# Side-chain swaps in a minibinder for a Catenulispora hydrolase

The target is oxidized purine nucleoside triphosphate hydrolase from Catenulispora.

Target sequence: MLIATSALLRRTGSDGRPEVLVGLKKTGFGAGLVNCPGGKLEPGESPEEAVVREFMEETGMTLAAGDLTPAAELVFRFPDVPEWEDLRLHYFTATRFAGEPQESEEFAAGWLAEAELPYERMWDDSRLWLPPVLAGEHVVMDVTYAGRSKVASYTRQPSPAG

Starting minibinder sequence: MDKEEKKEKLNKLLKLLKKVFKEIKENGKPSEEDKKLFREVEKAAEEIIKDYDEEVKNRVYSYIWFAVYFPDKGLDKEAIEILKEVFDE

Predicted structure:
């Protein structure tokens, strides 16, 4: 099982409305979908260390591991796609960070009003767990895909203590 | 859909898309009129690519969406090129 991490940065926009940082992944797994910066853990990394590294690599932005709030633990299964491994995703939110998103050939990122999140342009599972995360809940969920793009089933689990 | 129909639909789609991009660049963000034009772009694109592979559709829709919502990222030219590439399939 692969282990990956991602984080949703949150801020108050200049007009007072909540904003989130979204990106367009141009290459690799999930290319052509809107998502948050992140990636696979390297050997010996914690999930927090991995997301800090991935944000610097993909956007040039700085996060501190201590400023990350655990928001979701997700397991994804792709039984119809033999070449894809199952994936565990550690998902964080953060309201403390530094820098502005830099453009790259692999990723473009920008600040978006939270109310305008384009769920139809994201992985199909996002509509299941991202709204409760935005409402302040912690989500633990198992998700099974049919093929590469559509959720076939899911089960929300109790959040673990601590 | 035959080649002539695809070409005609592509030309109409590109005209609408360039109009949307021009107005959004002048305003720095999409207005309500720009969002209406964007919805027309989406409907026109769907008519052409609805039966294409999901990965192709994702690429088309997301690049156009990003170009509309983040005009300072310069993705409008890439979105146009992706549409042209897709129509050659």
């Amino acid at each position: 099982m692969l282990i990956a991490t991602s984080a949703l940065l949150r801020r108050t926009g200049s007009d007072g409305r909540p904003e989130v940082l979204v990106g367009l992944k141009k290459t690799g797994f999930g290319a052509g979908l809107v998502n948050c910066p992140g990636g696979k853990l390297e050997p010996g990394e914690s999930p927090e260390e991995a997301v800090v590294r991935e944000f610097m690599e993909e956007t040039g932005m700085t996060l501190a591991a201590g400023d990350l709030t655990p928001a979701a633990e997700l397991v994804f299964r792709f039984p119809d796609v033999p070449e894809w491994e199952d994936l565990r995703l550690h998902y964080f939110t953060a309201t403390r960070f530094a820098g502005e998103p830099q453009e790259s050939e692999e990723f473009a990122a920008g600040w978006l009003a939270e109310a305008e999140l384009p769920y139809e342009r994201m992985w199909d599972d996002s509509r299941l767990w991202l709204p409760p995360v935005l409402a302040g809940e912690h989500v633990v969920m198992d998700v099974t895909y049919a093929g590469r793009s559509k959720v076939a089933s899911y089960t929300r689990q109790p959040s673990p203590a601590g | 859909m035959d080649k002539e129909e695809k070409k005609e639909k592509l030309n109409k789609l590109l005209k609408l898309l360039k109009k949307v991009f021009k107005e959004i660049k002048e305003n720095g963000k999409p207005s309500e009129e720009d969002k209406k034009l964007f919805r027309e772009v989406e409907k026109a694109a769907e008519e052409i690519i609805k039966d294409y592979d999901e990965e192709v559709k994702n690429r088309v829709y997301s690049y156009i969406w990003f170009a509309v919502y983040f005009p300072d990222k310069g993705l409008d030219k890439e979105a146009i090129e992706i549409l042209k590439e897709v129509f050659d399939e």

All structures and binding effects described here were predicted by computation, and none was measured.

## The loop after helix 3 and the binder's tail

The first mutant was D72P. The binder's Asp72 sat in the loop after helix 3 and made no consistent contact with the target. The swap was predicted to impair binding severely. Proline did not reach the target either, so the cause was probably indirect: its ring restricts the backbone and may have strained a loop that carried the binder's contact residues Phe70 and Lys73.

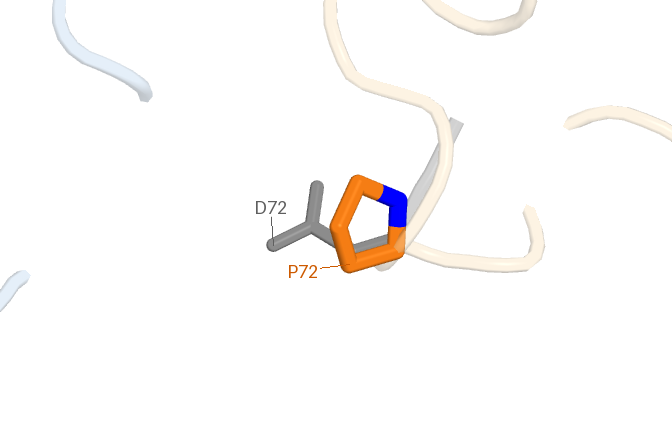
D72P, with no target residue near enough to draw; close-ups show old side chains in gray, new ones in orange and target residues in blue. Only one of the repeated predictions is pictured each time, with dashes for its possible hydrogen bonds; the discussion ignores those that don't recur across predictions.

F87L changed a phenylalanine in the binder's helix 4 that lay away from the target. The mutant scored about level with the starting sequence, which remained the working design. Leucine also stayed off the interface, and one hydrophobic side chain apparently served as well as the other.

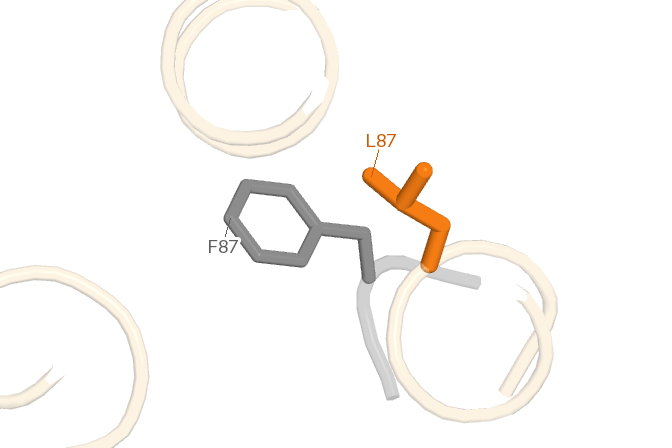
F87L, with no target residue close enough to appear.

## The aromatic patch and its neighbors

F66V+F70A shrank two binder side chains. Phe66, in helix 3, lay against the target's Val22, Gly23, Leu24 and Ala108, while Phe70 covered its Val22, Gly110, Trp111 and Leu112. The modelled interaction got much weaker, and the binder could no longer be placed reliably. Removing both rings probably left too little nonpolar surface over these target strands, though the share due to each swap was unknown.

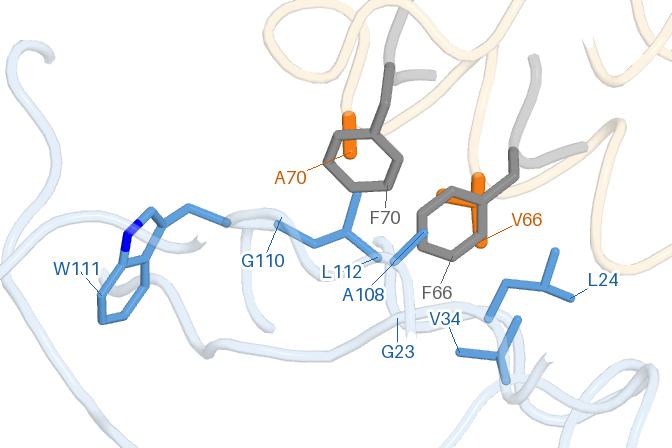
F66V+F70A beside the target's Gly23, Leu24, Val34, Ala108, Gly110, Trp111 and Leu112.

D72S+K73R altered the binder's non-contacting Asp72 together with Lys73, which rested against the target's Glu103 and hydrogen-bonded to the backbone of its Ala109. This pair was expected to reduce affinity. Arginine kept the hydrogen bond but lost the Glu103 contact, and serine touched nothing on the target. Either the lost contact or a change in the loop's shape could have been responsible.

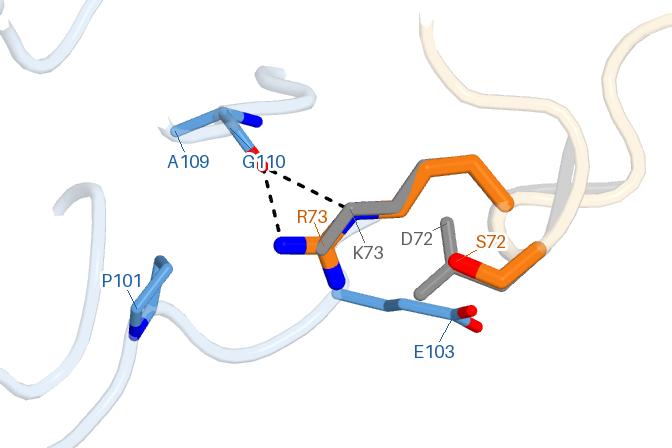
D72S+K73R with the target's Pro101, Glu103, Ala109 and Gly110.

In W65Y+F66M, the binder's Phe66 was changed along with Trp65, whose indole lay across the target's Val34, Leu112 and Pro118. The mutant scored far below the working design. Tyr65 kept only Pro118, while adding a hydrogen bond to the backbone of the target's Glu116. Met66 met the target's Gly23, Leu24 and Val34, and the binder's Phe70 slipped off Val22. The new polar bond apparently could not make up for the disturbed hydrophobic fit.

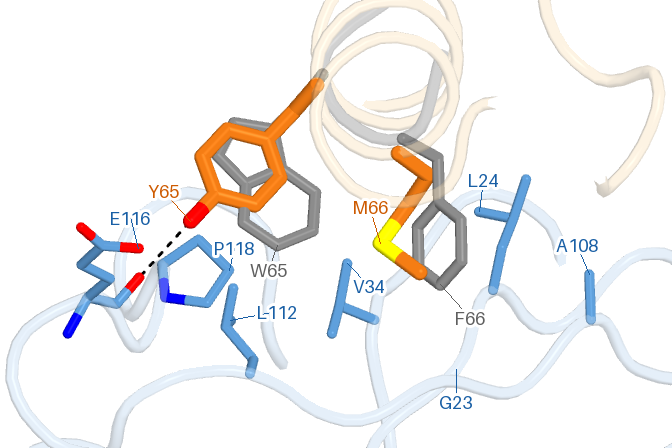
W65Y+F66M among the target's Gly23, Leu24, Val34, Ala108, Leu112, Glu116 and Pro118.

## Helices 2 and 3 and the target's Arg121

D2N+Y61L combined a swap at the binder's Asp2, which was clear of the target, with one at Tyr61, which leaned on the target's Arg121. The pair was predicted to improve binding and became the working design. Asn2 made no contact, and Leu61 still met Arg121. The binder's Trp65 now reached that arginine too, and its Asn58 gained the target's Gly32. The smaller leucine may have let helix 3 settle closer, but neither swap was tried alone.

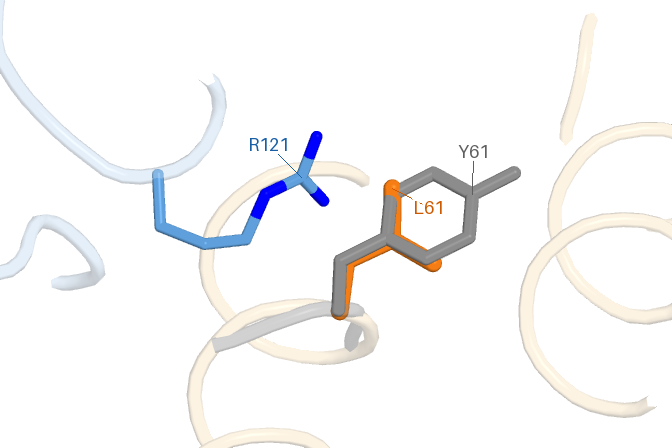
Y61L next to the target's Arg121.

F38Y added a hydroxyl to the binder's Phe38, a helix 2 residue with no lasting target contact. This swap was expected to enhance affinity and was carried forward. Tyr38 also stayed off the target, while the binder's Phe66 and Phe70 lost touch with the target's Gly23 and Val22, respectively. The contacts did not explain the gain.

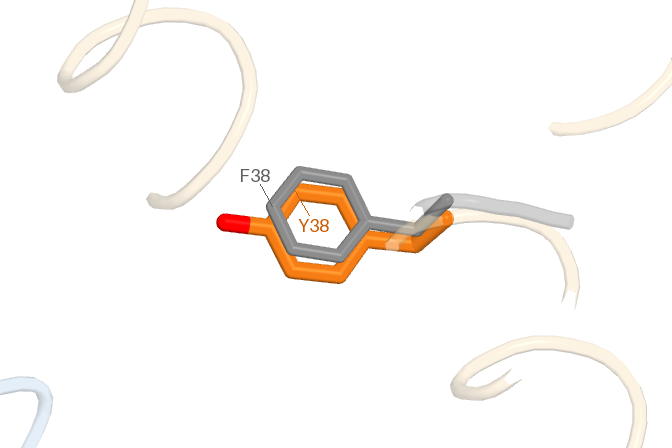
F38Y, with no target residue in drawing range.

E42M+S62G replaced two polar binder residues. Glu42 formed a salt bridge with the target's Arg121 but also sat near its negatively charged Glu120, and Ser62 hydrogen-bonded to the backbone of its Gly32. The modelled interaction got stronger, and both swaps joined the working design.

Met42 lay along Arg121, and Gly62 only grazed the target's Leu24 and Gly32. The binder's Trp65 traded Leu112 for Gly23, and its Glu54 reached the target's Ser149. Methionine may have relieved the repulsion from Glu120 while covering the arginine's hydrocarbon stem, and glycine may have allowed a closer approach. The credit could not be divided, but together the swaps showed that a salt bridge and a hydrogen bond can be worth giving up.

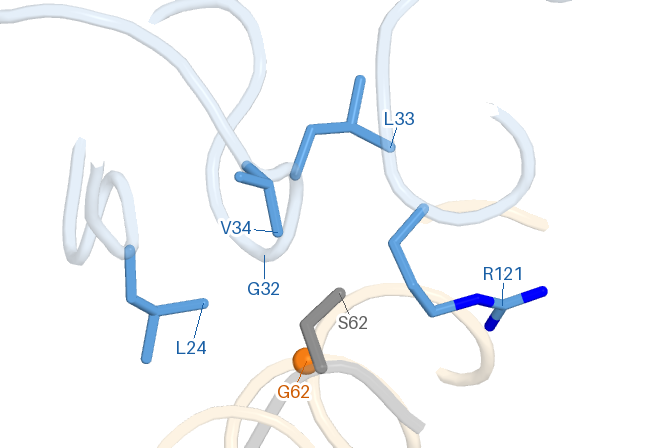
S62G with the target's Leu24, Gly32, Leu33, Val34 and Arg121.

## Helix 3 and the edges of the site

V56T+K73L changed the binder's Val56, which did not touch the target, and Lys73, which by now hydrogen-bonded to the backbone of the target's Pro101. The combination was expected to hurt. Thr56 made no contact, and Leu73 rested on the target's Ala108, while the binder's Phe66 moved from Ala108 and Ala109 toward Gly23 and Val34. Leucine's side chain cannot donate a hydrogen bond, which offered one likely reason.

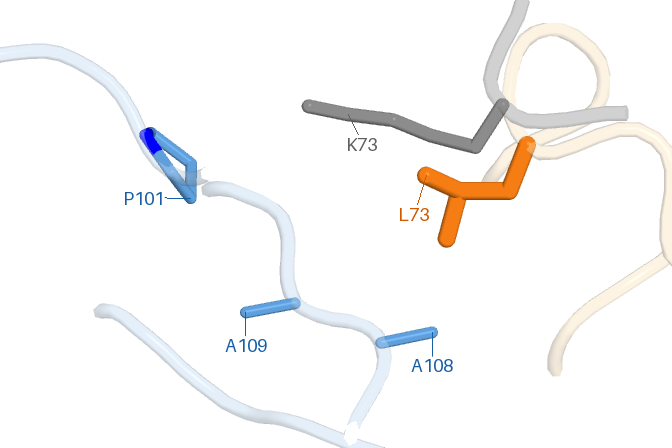
K73L near the target's Pro101, Ala108 and Ala109.

W65Y was then made alone, at a point when the binder's Trp65 spanned the target's Gly23, Val34, Pro118 and Arg121. It was predicted to impair binding. Tyrosine kept all of these except Gly23, and the binder's Tyr69 came away from the target's Leu112. The broader indole probably filled this site better, a reading that also fit W65Y+F66M.

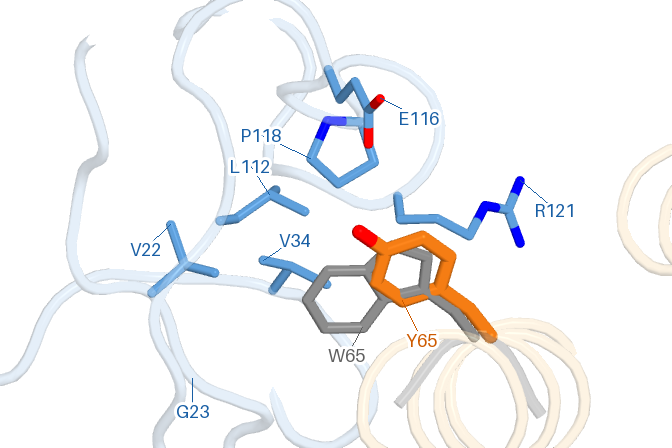
W65Y amid the target's Val22, Gly23, Val34, Leu112, Glu116, Pro118 and Arg121.

K73L+L75I removed the binder's lysine bond to Pro101 and reshaped Leu75, a helix 4 residue that brushed the target's Leu24, Glu103 and Ala108. This mutant scored below the working design. Leu73 only skimmed the target's Glu103, Ala108 and Ala109, and Ile75 remained peripheral. The salt bridge from the binder's Glu46 to Arg121 also disappeared, as did the Tyr69 contact with Leu112. Light nonpolar contacts seemed a poor substitute for the polar ones lost.

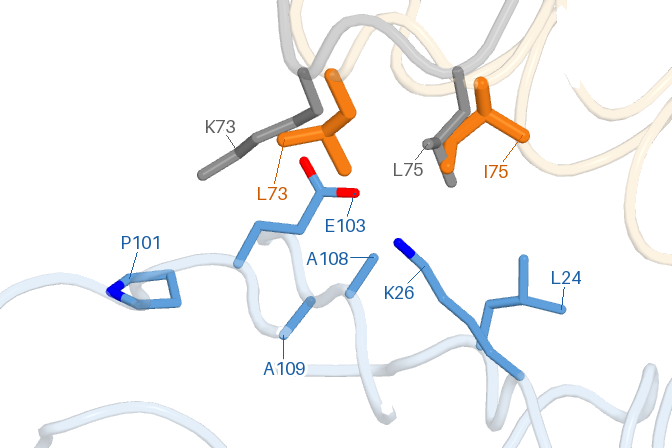
K73L+L75I with the target's Leu24, Lys26, Pro101, Glu103, Ala108 and Ala109.

V41I+R59I placed isoleucines at the binder's Val41, which was off the interface, and Arg59, which just reached the target's Gly32. Predicted binding was essentially unchanged, and the swaps were not kept. Ile41 made no contact, whereas Ile59 settled against the target's Ala31. That small added contact may have been too minor to matter.

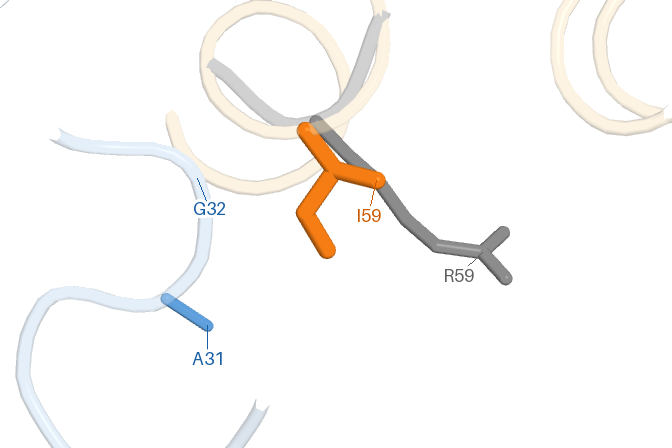
R59I beside the target's Ala31 and Gly32.

## Where helix 3 runs into the loop

D72P+K73L replaced both the binder's non-contacting Asp72 and its Lys73, the partner of the target's Pro101. The pair was expected to reduce affinity sharply. Pro72 stayed off the target, Leu73 made only glancing contacts, and the binder's Tyr69 again left the target's Leu112. A constrained backbone probably compounded the loss of the hydrogen bond.

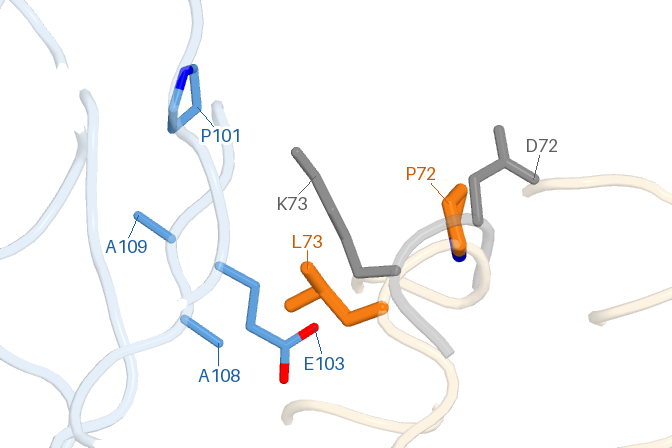
D72P+K73L near the target's Pro101, Glu103, Ala108 and Ala109.

F66A+L75I cut back the binder's Phe66, then lying on the target's Leu24, Ala108 and Ala109, and altered the lightly engaged Leu75. The mutant scored about the same as the working design and was not adopted. Ala66 retained Leu24, and Ile75 grazed Ala108. The binder's Glu46 salt bridge and Phe70 contact with Trp111 were lost, but Trp65 regained Leu112, Phe70 regained Val22, and Lys73 bonded to the Ala109 backbone.

Neighbors thus seemed able to compensate for the missing ring. This suggested that the earlier double swaps involving Phe66 owed much of their cost to changing Phe70 or Trp65, although they were made in a different background.

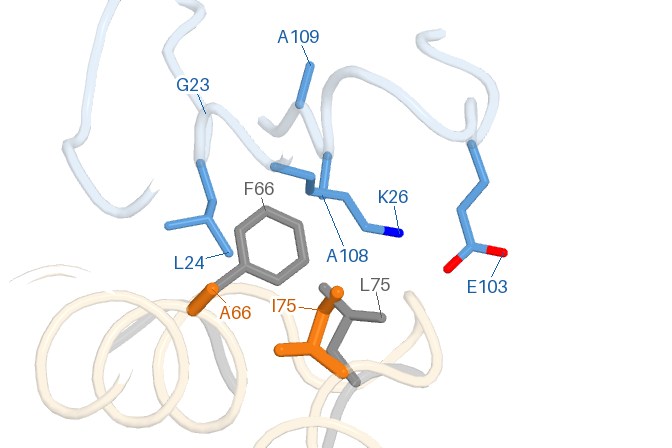
F66A+L75I with the target's Gly23, Leu24, Lys26, Glu103, Ala108 and Ala109.

I48V+K73L trimmed the binder's Ile48, a helix 2 residue away from the target, and again removed the lysine bonded to Pro101. The modelled interaction got weaker. Val48 made no contact and Leu73 only faint ones, while the binder's Met42 and Glu46 both lost the target's Arg121. The smaller valine may have shifted helix 2, but its effect could not be separated from that of K73L.

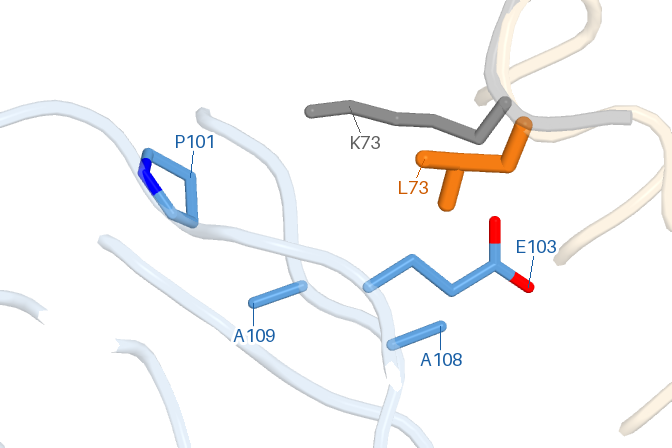
K73L alongside the target's Pro101, Glu103, Ala108 and Ala109.

Y69M+D72P changed the binder's Tyr69, which lay against the target's Leu112, and the non-contacting Asp72. It was predicted to impair binding. Neither new residue held a target contact, though the binder's Lys73 found the backbone of the target's Ala109. The lost ring and the rigid proline were both plausible causes. The contacts did not show why the drop was smaller than in the other D72P mutants.

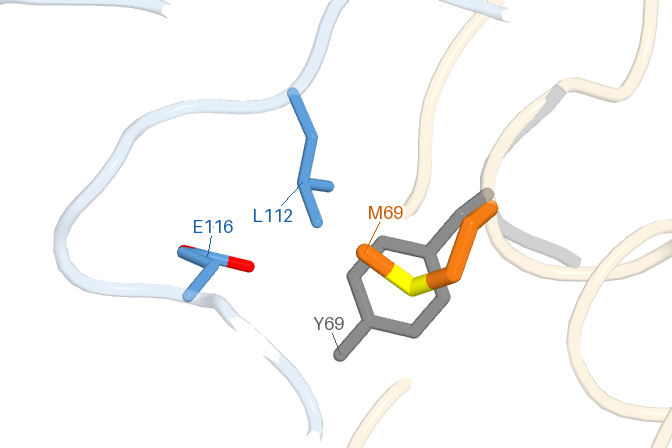
Y69M with the target's Leu112 and Glu116.

K73L by itself isolated the binder lysine that hydrogen-bonded to the target's Pro101. The swap was expected to reduce affinity. Leucine merely brushed the target's Glu103, Ala108 and Ala109, and the binder's Phe66 moved off both alanines. This swap was therefore enough for a predicted loss, probably through the missing backbone bond, and could account for much of the cost in the pairs containing it.

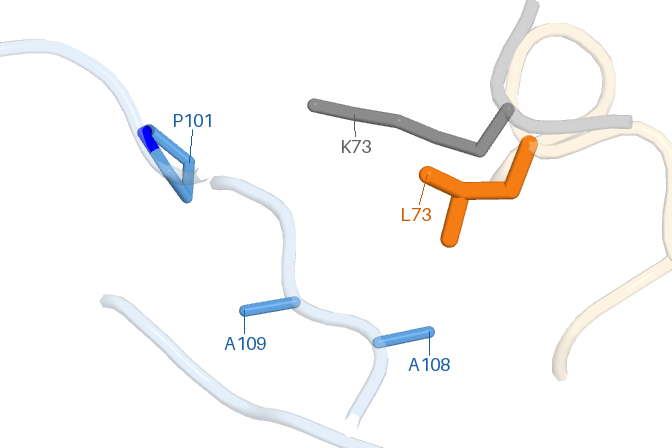
K73L with the target's Pro101, Ala108 and Ala109.

## What the target wants from a binder

The best design carried D2N+F38Y+E42M+Y61L+S62G. It scored far above the starting binder, and its interface was predicted with confidence.

Final sequence: MNKEEKKEKLNKLLKLLKKVFKEIKENGKPSEEDKKLYREVMKAAEEIIKDYDEEVKNRVLGYIWFAVYFPDKGLDKEAIEILKEVFDE

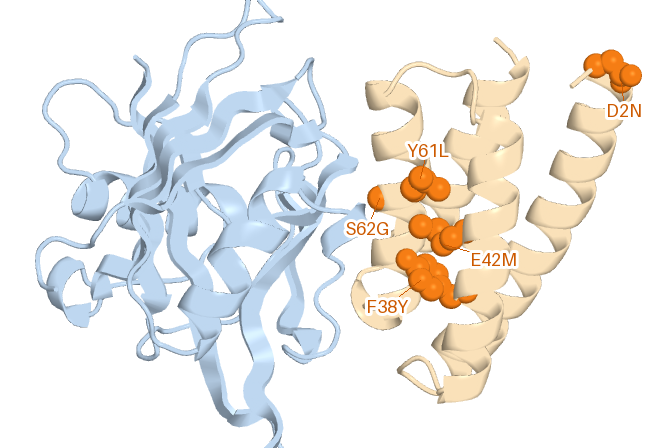
The whole final complex, with the target in pale blue, the binder in pale orange and side chains that differ from the start as orange spheres.

The predictions favored large aromatic side chains on helix 3 and the following loop. Binder position 65 suited tryptophan, spanning the target's Gly23, Val34, Pro118 and Arg121. Phe70 over the target's Gly110 to Leu112 and Tyr69 against Leu112 also appeared worth keeping, though each was changed only in a pair. Position 66 was more forgiving, accepting alanine alongside L75I.

Around the target's Arg121, the predictions favored nonpolar Met42 and Leu61 on the binder, with Glu46 supplying a salt bridge. Gly62 suited the spot facing the target's Gly32. The gains at 42, 61 and 62 all came from paired swaps, and the preference for Tyr38 was unexplained. At binder position 73, the favored residue was lysine, able to reach the target's backbone at Pro101 or Ala109.

The changes to avoid, by these predictions, were proline at binder position 72, leucine at 73, tyrosine at 65, and removing the rings at 66 and 70 together.